# Editing a nanobody against SSU72

The target is RNA polymerase II subunit A C-terminal domain phosphatase SSU72.

Target sequence: MPSHPLRVAVVCSSNQNRSMEAHNILSKRGFDVRSFGTGSHVKLPGPSPDKPNVYDFKTTYEQMYNDLVRKDKELYTQNGILHMLDRNKRIKTKPERFQLCKDKFDLVVTCEERVYDQVLEDLNSREQETLQPVHVINVDIQDNHEEATLGAFLICELCQCIQHTDDMENEIDELVQEFEEKSNRPFLHTVCFY

Starting nanobody, numbered sequentially along the chain: QVQLVESGGGLVQAGGSLRLSCAASGSTLIYILMGWYRQAPGKERELVAAIGLFGAPNYADSVKGRFTISRDNAKNTVYLQMNSLKPEDTAVYYCNFLALGDGRGYYSVGDYWGKGTPVTVSS

Modelled complex:
Amino acid sequence: MPSHPLRVAVVCSSNQNRSMEAHNILSKRGFDVRSFGTGSHVKLPGPSPDKPNVYDFKTTYEQMYNDLVRKDKELYTQNGILHMLDRNKRIKTKPERFQLCKDKFDLVVTCEERVYDQVLEDLNSREQETLQPVHVINVDIQDNHEEATLGAFLICELCQCIQHTDDMENEIDELVQEFEEKSNRPFLHTVCFY
Amino acid sequence: QVQLVESGGGLVQAGGSLRLSCAASGSTLIYILMGWYRQAPGKERELVAAIGLFGAPNYADSVKGRFTISRDNAKNTVYLQMNSLKPEDTAVYYCNFLALGDGRGYYSVGDYWGKGTPVTVSS
């Protein structure tokens, strides 16, 4: 039997779509999961590509929902953002920044290389206290609803396989290689220490 | 419009083996999850095993070590290899798949459970 539940963080830029879909699926499967963004602000699509809706991370998902209903209920119903925000508020109250969280994880999964780099920069800037390892794995997931769903199940399958290993530290490199092949997606992998 | 067809059931003595298969036909979908379920007379339907798009399996405790699930993505087919069969495994076995939906989400393909494939394990 595993010695403790795998502690997982799933991370994207705004903590809205990709990380929250993964959070939803992993939590339904009983994982100890948290989700985060690395961006300085939350950005959601607006009426045009150059006019996004921008919020700080202190804004709740319900506040974002109500704001977008006031701005254009039809647009944000049609593009799925209101549905996404309604799902998100059932999981947690507000988006969270990875850089502000001091909790420790066994595994951090990022959804794009820029987020991966930001997570590594943050973890490596911290003073090491316990020397407990944390594995940071990136798999690129495009920021659209269908890719977020597919990516969430990919992350969930990876977590299932990791949790079922007898010795994560010795087996994880082979698992990552297997998932690269099966998904036809490149993975990045670095070990950091708390 | 997707059709799921189970096969491979039958009568077998305790300790024996059977291999079930289930194929999806009709349209080209991405099947996120393929699962086997069973229902014995007078009991509720229960999950037996499921396998993800990328091959991660999950088993009910009652079948771990005896049953092996696999899938062939090119054929949209799931298999259940059942070894060391017990009379308690007697049931009608059904498959069900989760497909990736357009836009947001996923859905179950087998909303109406079909005939299934009966398995009888004699003592």

All structures and effects on binding described here are computed, not measured.

## Trial 1

The binder receives arginine in place of Gly103 and methionine in place of Arg104, both in CDR3. The glycine backbone hydrogen-bonds to target Glu146, while Arg104 has no stable partner. The modelled interface deteriorates. The binder shifts, the hydrogen bond disappears, and Met104 only grazes target Thr77. The loop may need glycine's flexibility to reach that glutamate, although either edit could be responsible.

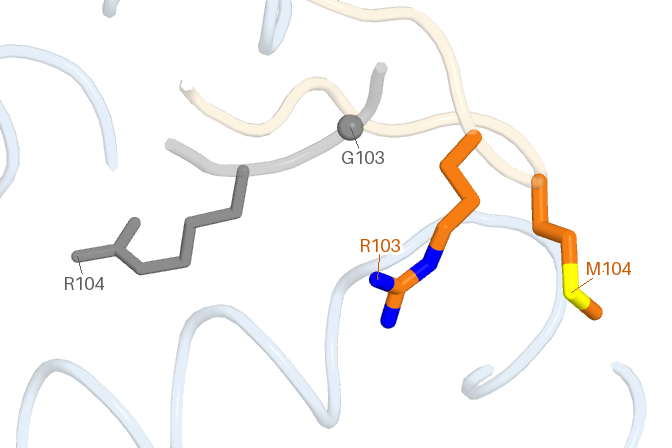
Arginine in place of Gly103 and methionine in place of Arg104, with the old binder overlaid on the new pose; old side chains are gray, new ones orange, and target residues, here too distant to draw, blue. The close-ups each come from a single predicted structure, whose polar contacts are dashed; the discussion ignores those that don't recur across predictions.

## Trial 2

Proline goes in place of Ile32 in CDR1, and methionine in place of Leu100 in CDR3. The old residues rest against target Phe153 and Thr149, respectively. The pair is predicted to be neutral, so the starting design remains the running best. Both contacts survive, but the binder moves and its Tyr106 trades target Ile25 and Phe153 for Gly80. The new nonpolar residues seem to be adequate substitutes.

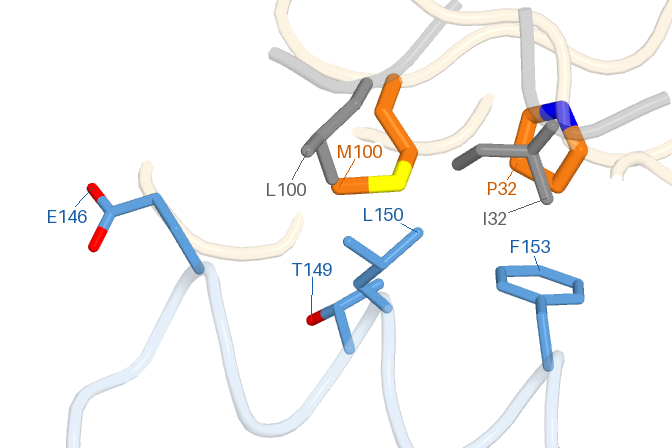
Proline in place of Ile32 and methionine in place of Leu100, with target Glu146, Thr149, Leu150 and Phe153.

## Trial 3

CDR2 takes tyrosine in place of Leu53 and glutamate in place of Asn58. Leu53 hydrogen-bonds through its backbone to target Glu157; Asn58 makes no lasting contact. The modelled interaction gets stronger, and this design becomes the running best. Tyr53 keeps the backbone bond, and Glu58 adds a hydrogen bond to target Gln160. Glutamate's longer reach plausibly helps, though the two edits are not tested separately.

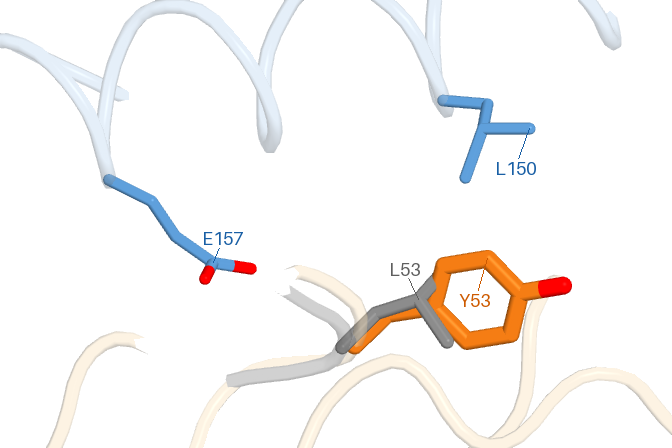
Tyrosine in place of Leu53, with target Leu150 and Glu157.

## Trial 4

The edits are alanine in place of Leu29, which has no regular target partner, and proline in place of Ile32, which touches target Phe153. They are computed to be highly unfavorable. Pro32 retains that contact, but the binder repositions and its Tyr106 leaves the ring for target Gln78 and Gly80. Leu29 might support the shape of CDR1, a role that target contacts would not reveal.

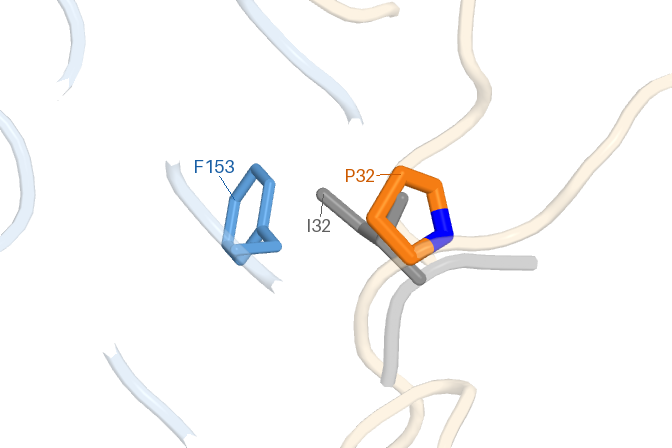
Proline in place of Ile32, with target Phe153.

## Trial 5

CDR3 receives leucine in place of Gly103 and serine in place of Asp111. In the running best, the glycine brushes target His145 and Glu146, and the aspartate has no stable contact. The modelled interface deteriorates sharply. Neither new residue engages the target, and binder Tyr106 loses target Phe153 as the pose changes. Leucine may disfavor a loop conformation open to glycine.

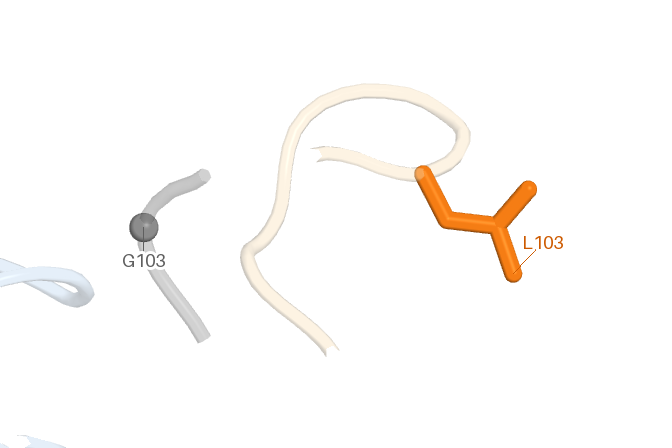
Leucine in place of Gly103, with the old binder overlaid on the new pose and no target residue near enough to draw.

## Trial 6

This trial puts histidine in place of Ala56 and leucine in place of Tyr106. Ala56 lies against target Glu157 and bonds to it through the backbone; Tyr106 contacts target Ile25 and Phe153. The pair is expected to reduce affinity greatly. His56 keeps alanine's contacts and adds target Cys161, but the binder shifts and Leu106 meets target Asn79 instead of the hydrophobic pair. Lost aromatic packing is a likely cost.

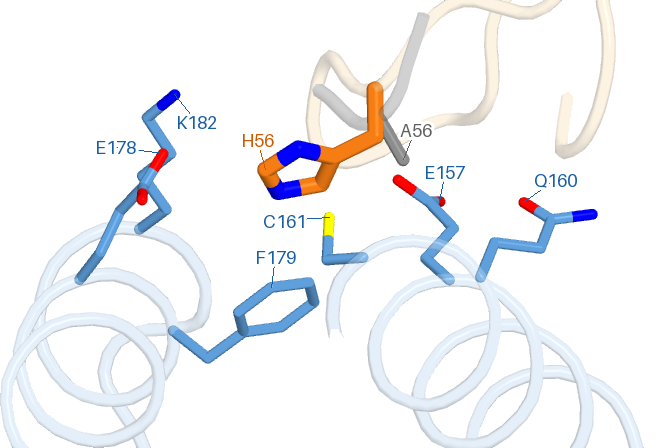
Histidine in place of Ala56, with target residues including Glu157, Cys161 and Phe179.

## Trial 7

Tyrosine goes in place of Gly55 and glycine in place of Ala56. Both old CDR2 residues make backbone hydrogen bonds to target Glu157. The edits are predicted to be strongly deleterious. The binder can no longer be placed reliably, so its new contacts are unknown. A bulky ring followed by a flexible glycine could disrupt the turn that presents these backbone groups.

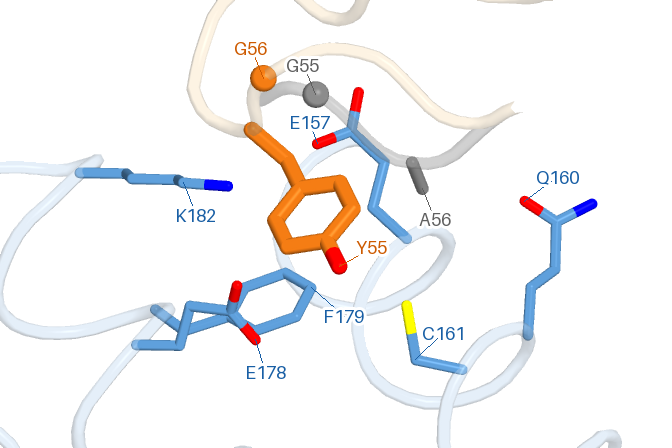
Tyrosine in place of Gly55 and glycine in place of Ala56, with target residues including Glu157, Phe179 and Lys182.

## Trial 8

The binder takes leucine in place of Glu58, the partner of target Gln160, and alanine in place of Gly103, which skims target His145 and Glu146. The modelled interaction gets much weaker. Leu58 only brushes the glutamine, and Ala103 has no lasting contact. In the altered pose, binder Tyr106 exchanges target Phe153 for Gln78 and Gly80. Leucine's side chain cannot hydrogen-bond, which may compound a disturbance of CDR3.

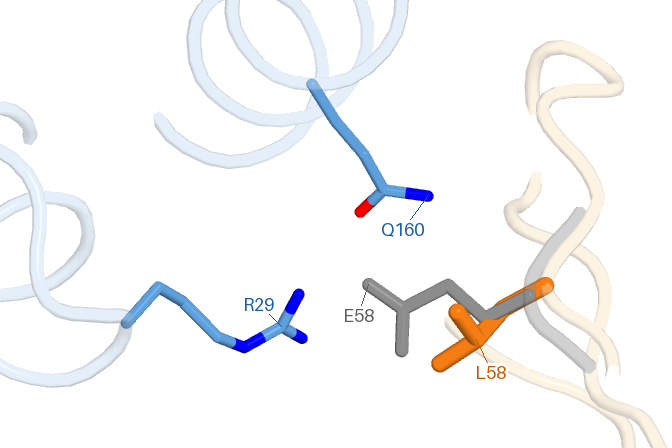
Leucine in place of Glu58, with target Arg29 and Gln160.

## Trial 9

Here methionine goes in place of Glu58, which bonds to target Gln160, and leucine in place of Gly103, beside target His145 and Glu146. The result is computed to be very unfavorable. Met58 scarcely meets the glutamine, Leu103 finds no partner, and the displaced binder's Tyr106 leaves target Phe153. Length without polarity may be insufficient at position 58, but the glycine edit confounds that reading.

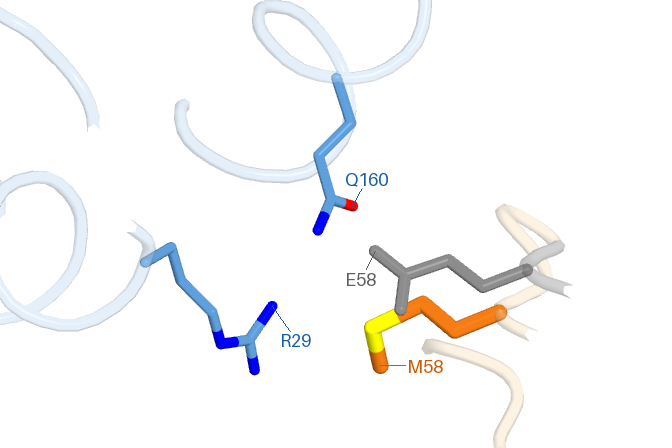
Methionine in place of Glu58, with target Arg29 and Gln160.

## Trial 10

CDR3 takes lysine in place of Leu100, which touches target Thr149, and serine in place of Gly103, which grazes target His145 and Glu146. A large reduction in affinity is expected. Lys100 keeps the threonine contact and forms a salt bridge with target Glu21, while Ser103 is unengaged. However, binder Phe54 loses target Leu150 and Ser183, and binder Tyr106 loses target Phe153. The salt bridge apparently cannot repay the cost of this rearrangement.

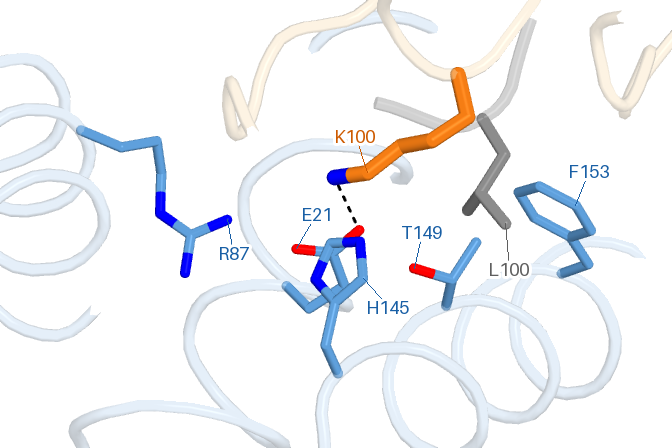
Lysine in place of Leu100, with the old binder overlaid on the new pose near target Glu21, Thr149 and Phe153.

## Trial 11

Tryptophan goes in place of both Ile30 in CDR1 and Gly105 in CDR3. The isoleucine has no persistent contact, and the glycine lightly touches target Thr149. The modelled interface deteriorates severely. No dependable binding orientation emerges, so contacts cannot explain the result. The large rings may crowd or reshape the loops.

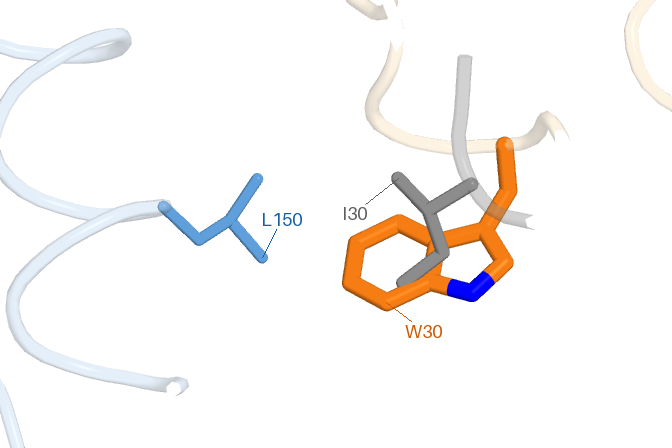
Tryptophan in place of Ile30, with the variant overlaid on the earlier pose near target Leu150.

## Trial 12

The edits are aspartate in place of Ile32 and valine in place of Leu100, which contact target Phe153 and Thr149, respectively. Their effect is predicted to be neutral, and neither is kept. In a shifted pose, Asp32 forms a salt bridge with target Arg29 but sits near the like-charged target Glu157. Val100 touches target Thr149 and Phe153, while binder Phe54 and Tyr106 each lose some packing. Gains and losses appear to cancel.

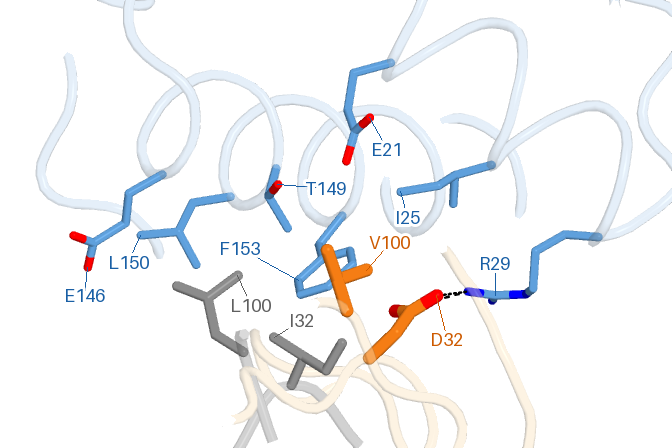
Aspartate in place of Ile32 and valine in place of Leu100, with target residues including Arg29, Thr149 and Phe153.

## Trial 13

Proline goes in place of Ile32, which lies against target Phe153, and arginine in place of Gly103, which brushes target His145 and Glu146. The modelled interaction gets weaker. Pro32 stays on the ring, but binder Tyr106 slips off it and Arg103 has no stable partner. The resemblance to trial 1 suggests, without proving, that replacing the glycine is costly.

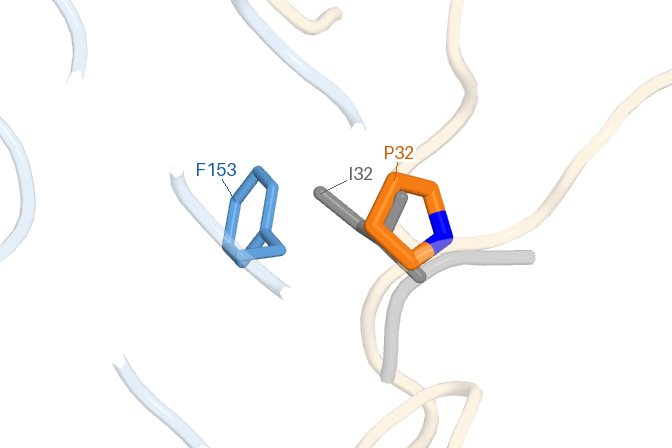
Proline in place of Ile32, beside target Phe153.

## Trial 14

The binder receives tyrosine in place of Gly52, which grazes target Glu157, and lysine in place of Asp102, which has no lasting contact. This combination is predicted to be highly deleterious. Tyr52 presses against target Cys156, Glu157 and Gln160, while Lys102 remains unengaged. The binder moves, breaking the backbone bond from its Tyr53 to target Glu157. The added ring probably pushes CDR2 out of its seat.

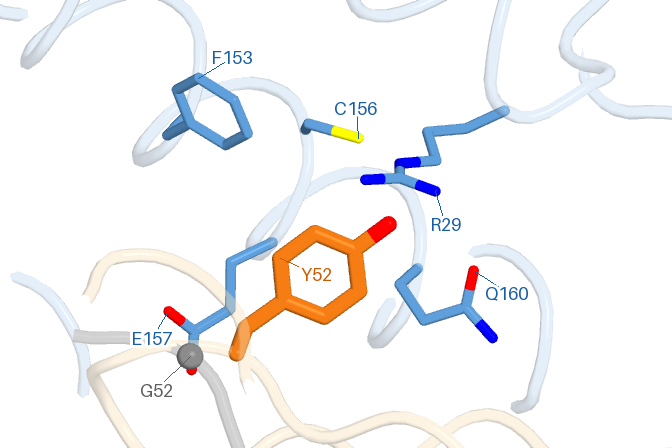
Tyrosine in place of Gly52, with target residues including Cys156, Glu157 and Gln160.

## Trial 15

Proline in place of Ile32 and methionine in place of Leu100 are now tried alongside binder Tyr53 and Glu58. The old residues touch target Phe153 and Thr149, respectively. The modelled interface improves, making this the running best.

Pro32 keeps its contact, and Met100 spans target Glu146, Thr149 and Leu150. Binder Leu98 gains target Phe153, binder Tyr106 gains target Thr149, and the binder's Gly103 backbone bonds to target Glu146 again. Flexible methionine seems well suited to lying along this helix. Unlike in trial 2, the pose holds, perhaps because the edited CDR2 anchors it better. The value of an edit can thus depend on its background.

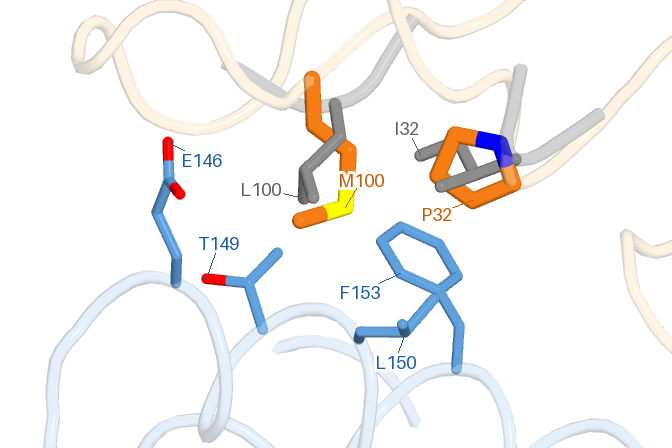
Methionine in place of Leu100 and proline in place of Ile32, with target Glu146, Thr149, Leu150 and Phe153.

## Trial 16

Threonine goes in place of Pro57, which has no stable partner, and glutamate in place of Leu98, which rests on target Phe153. The pair is expected to reduce affinity substantially. Thr57 merely grazes target Gln160, and Glu98 loses the ring. Binder Met100 also leaves target Leu150, and binder Tyr106 leaves target Ile25 and Phe153. A carboxylate is probably a poor fit for this hydrophobic cluster.

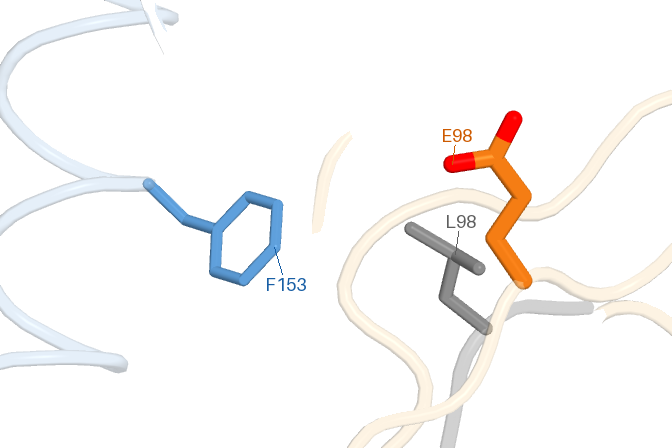
Glutamate in place of Leu98, with target Phe153.

## Trial 17

CDR3 takes glutamate in place of Leu98, a neighbor of target Phe153, and arginine in place of Gly103, whose backbone bonds to target Glu146. The modelled interaction gets far weaker. Neither new residue holds a contact. As the binder shifts, its Glu58 loses the bond to target Gln160 and its Met100 loses target Leu150. Each edit removes an interaction, so both may contribute.

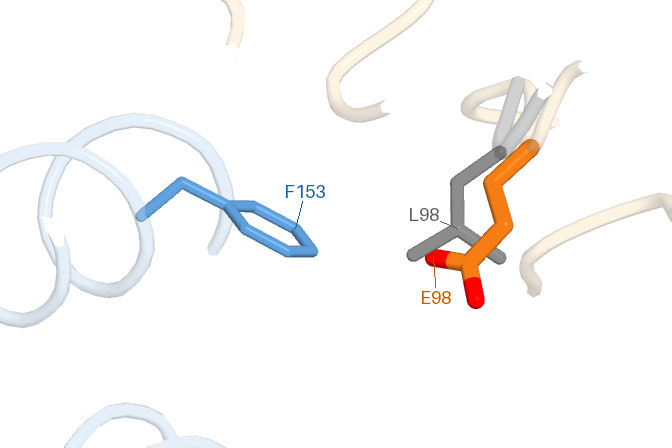
Glutamate in place of Leu98, shown with target Phe153.

## Trial 18

The edits are leucine in place of Tyr53, whose backbone bonds to target Glu157, and glutamate in place of Leu98, which contacts target Phe153. They are computed to be strongly unfavorable. Leu53 preserves the bond, and Glu98 forms a salt bridge with target Arg29, but the pose changes and binder Met100 and Gly103 lose their contacts with target Glu146. Glu98, shared with trials 16 and 17, is the likeliest cause, although it is never tested alone.

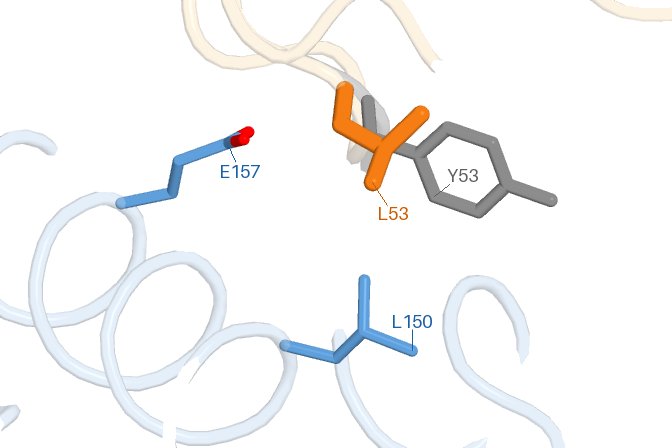
Leucine in place of Tyr53, with target Leu150 and Glu157.

## What the predictions favor

The overall best design comes from trial 15. It carries Pro32, Tyr53, Glu58 and Met100, and its modelled interface is confidently placed and much better than the starting one.

Final sequence: QVQLVESGGGLVQAGGSLRLSCAASGSTLIYPLMGWYRQAPGKERELVAAIGYFGAPEYADSVKGRFTISRDNAKNTVYLQMNSLKPEDTAVYYCNFLAMGDGRGYYSVGDYWGKGTPVTVSS

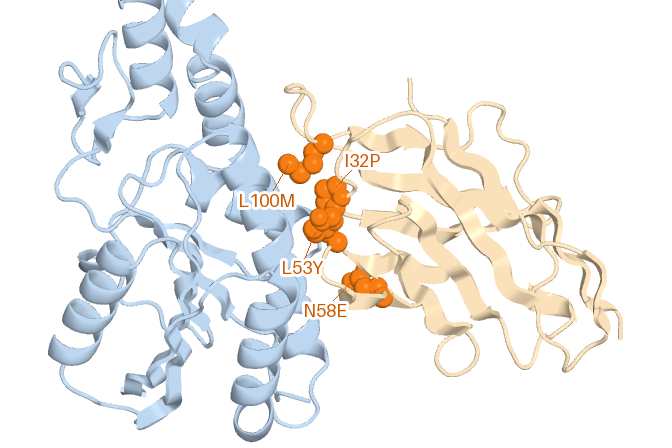
The final complex, with the target pale blue, the binder pale orange and side chains that differ from the start as orange spheres.

The predictions favor a CDR2 whose backbone at positions 53 to 56 hydrogen-bonds to target Glu157, with small residues at 52, 55 and 56. The aromatic binder Phe54 covers target Leu150, Leu154 and Ser183. Binder position 58 appears to suit glutamate, introduced together with Tyr53; in the final model it bonds to target Gln160 and forms a salt bridge with target Arg29.

Around target Phe153, the models favor hydrophobic packing from binder Pro32, Leu98 and Tyr106, with the flexible, nonpolar Met100 along the same helix. The tyrosine also touches target Ile25 and hydrogen-bonds to target Lys28. Binder position 103 appears best left as glycine, with its backbone bonded to target Glu146.

The predictions argue against glutamate at binder position 98, bulky rings in place of loop glycines, and salt bridges gained at the expense of existing packing. Because all edits come in pairs, these preferences for single positions remain inferences.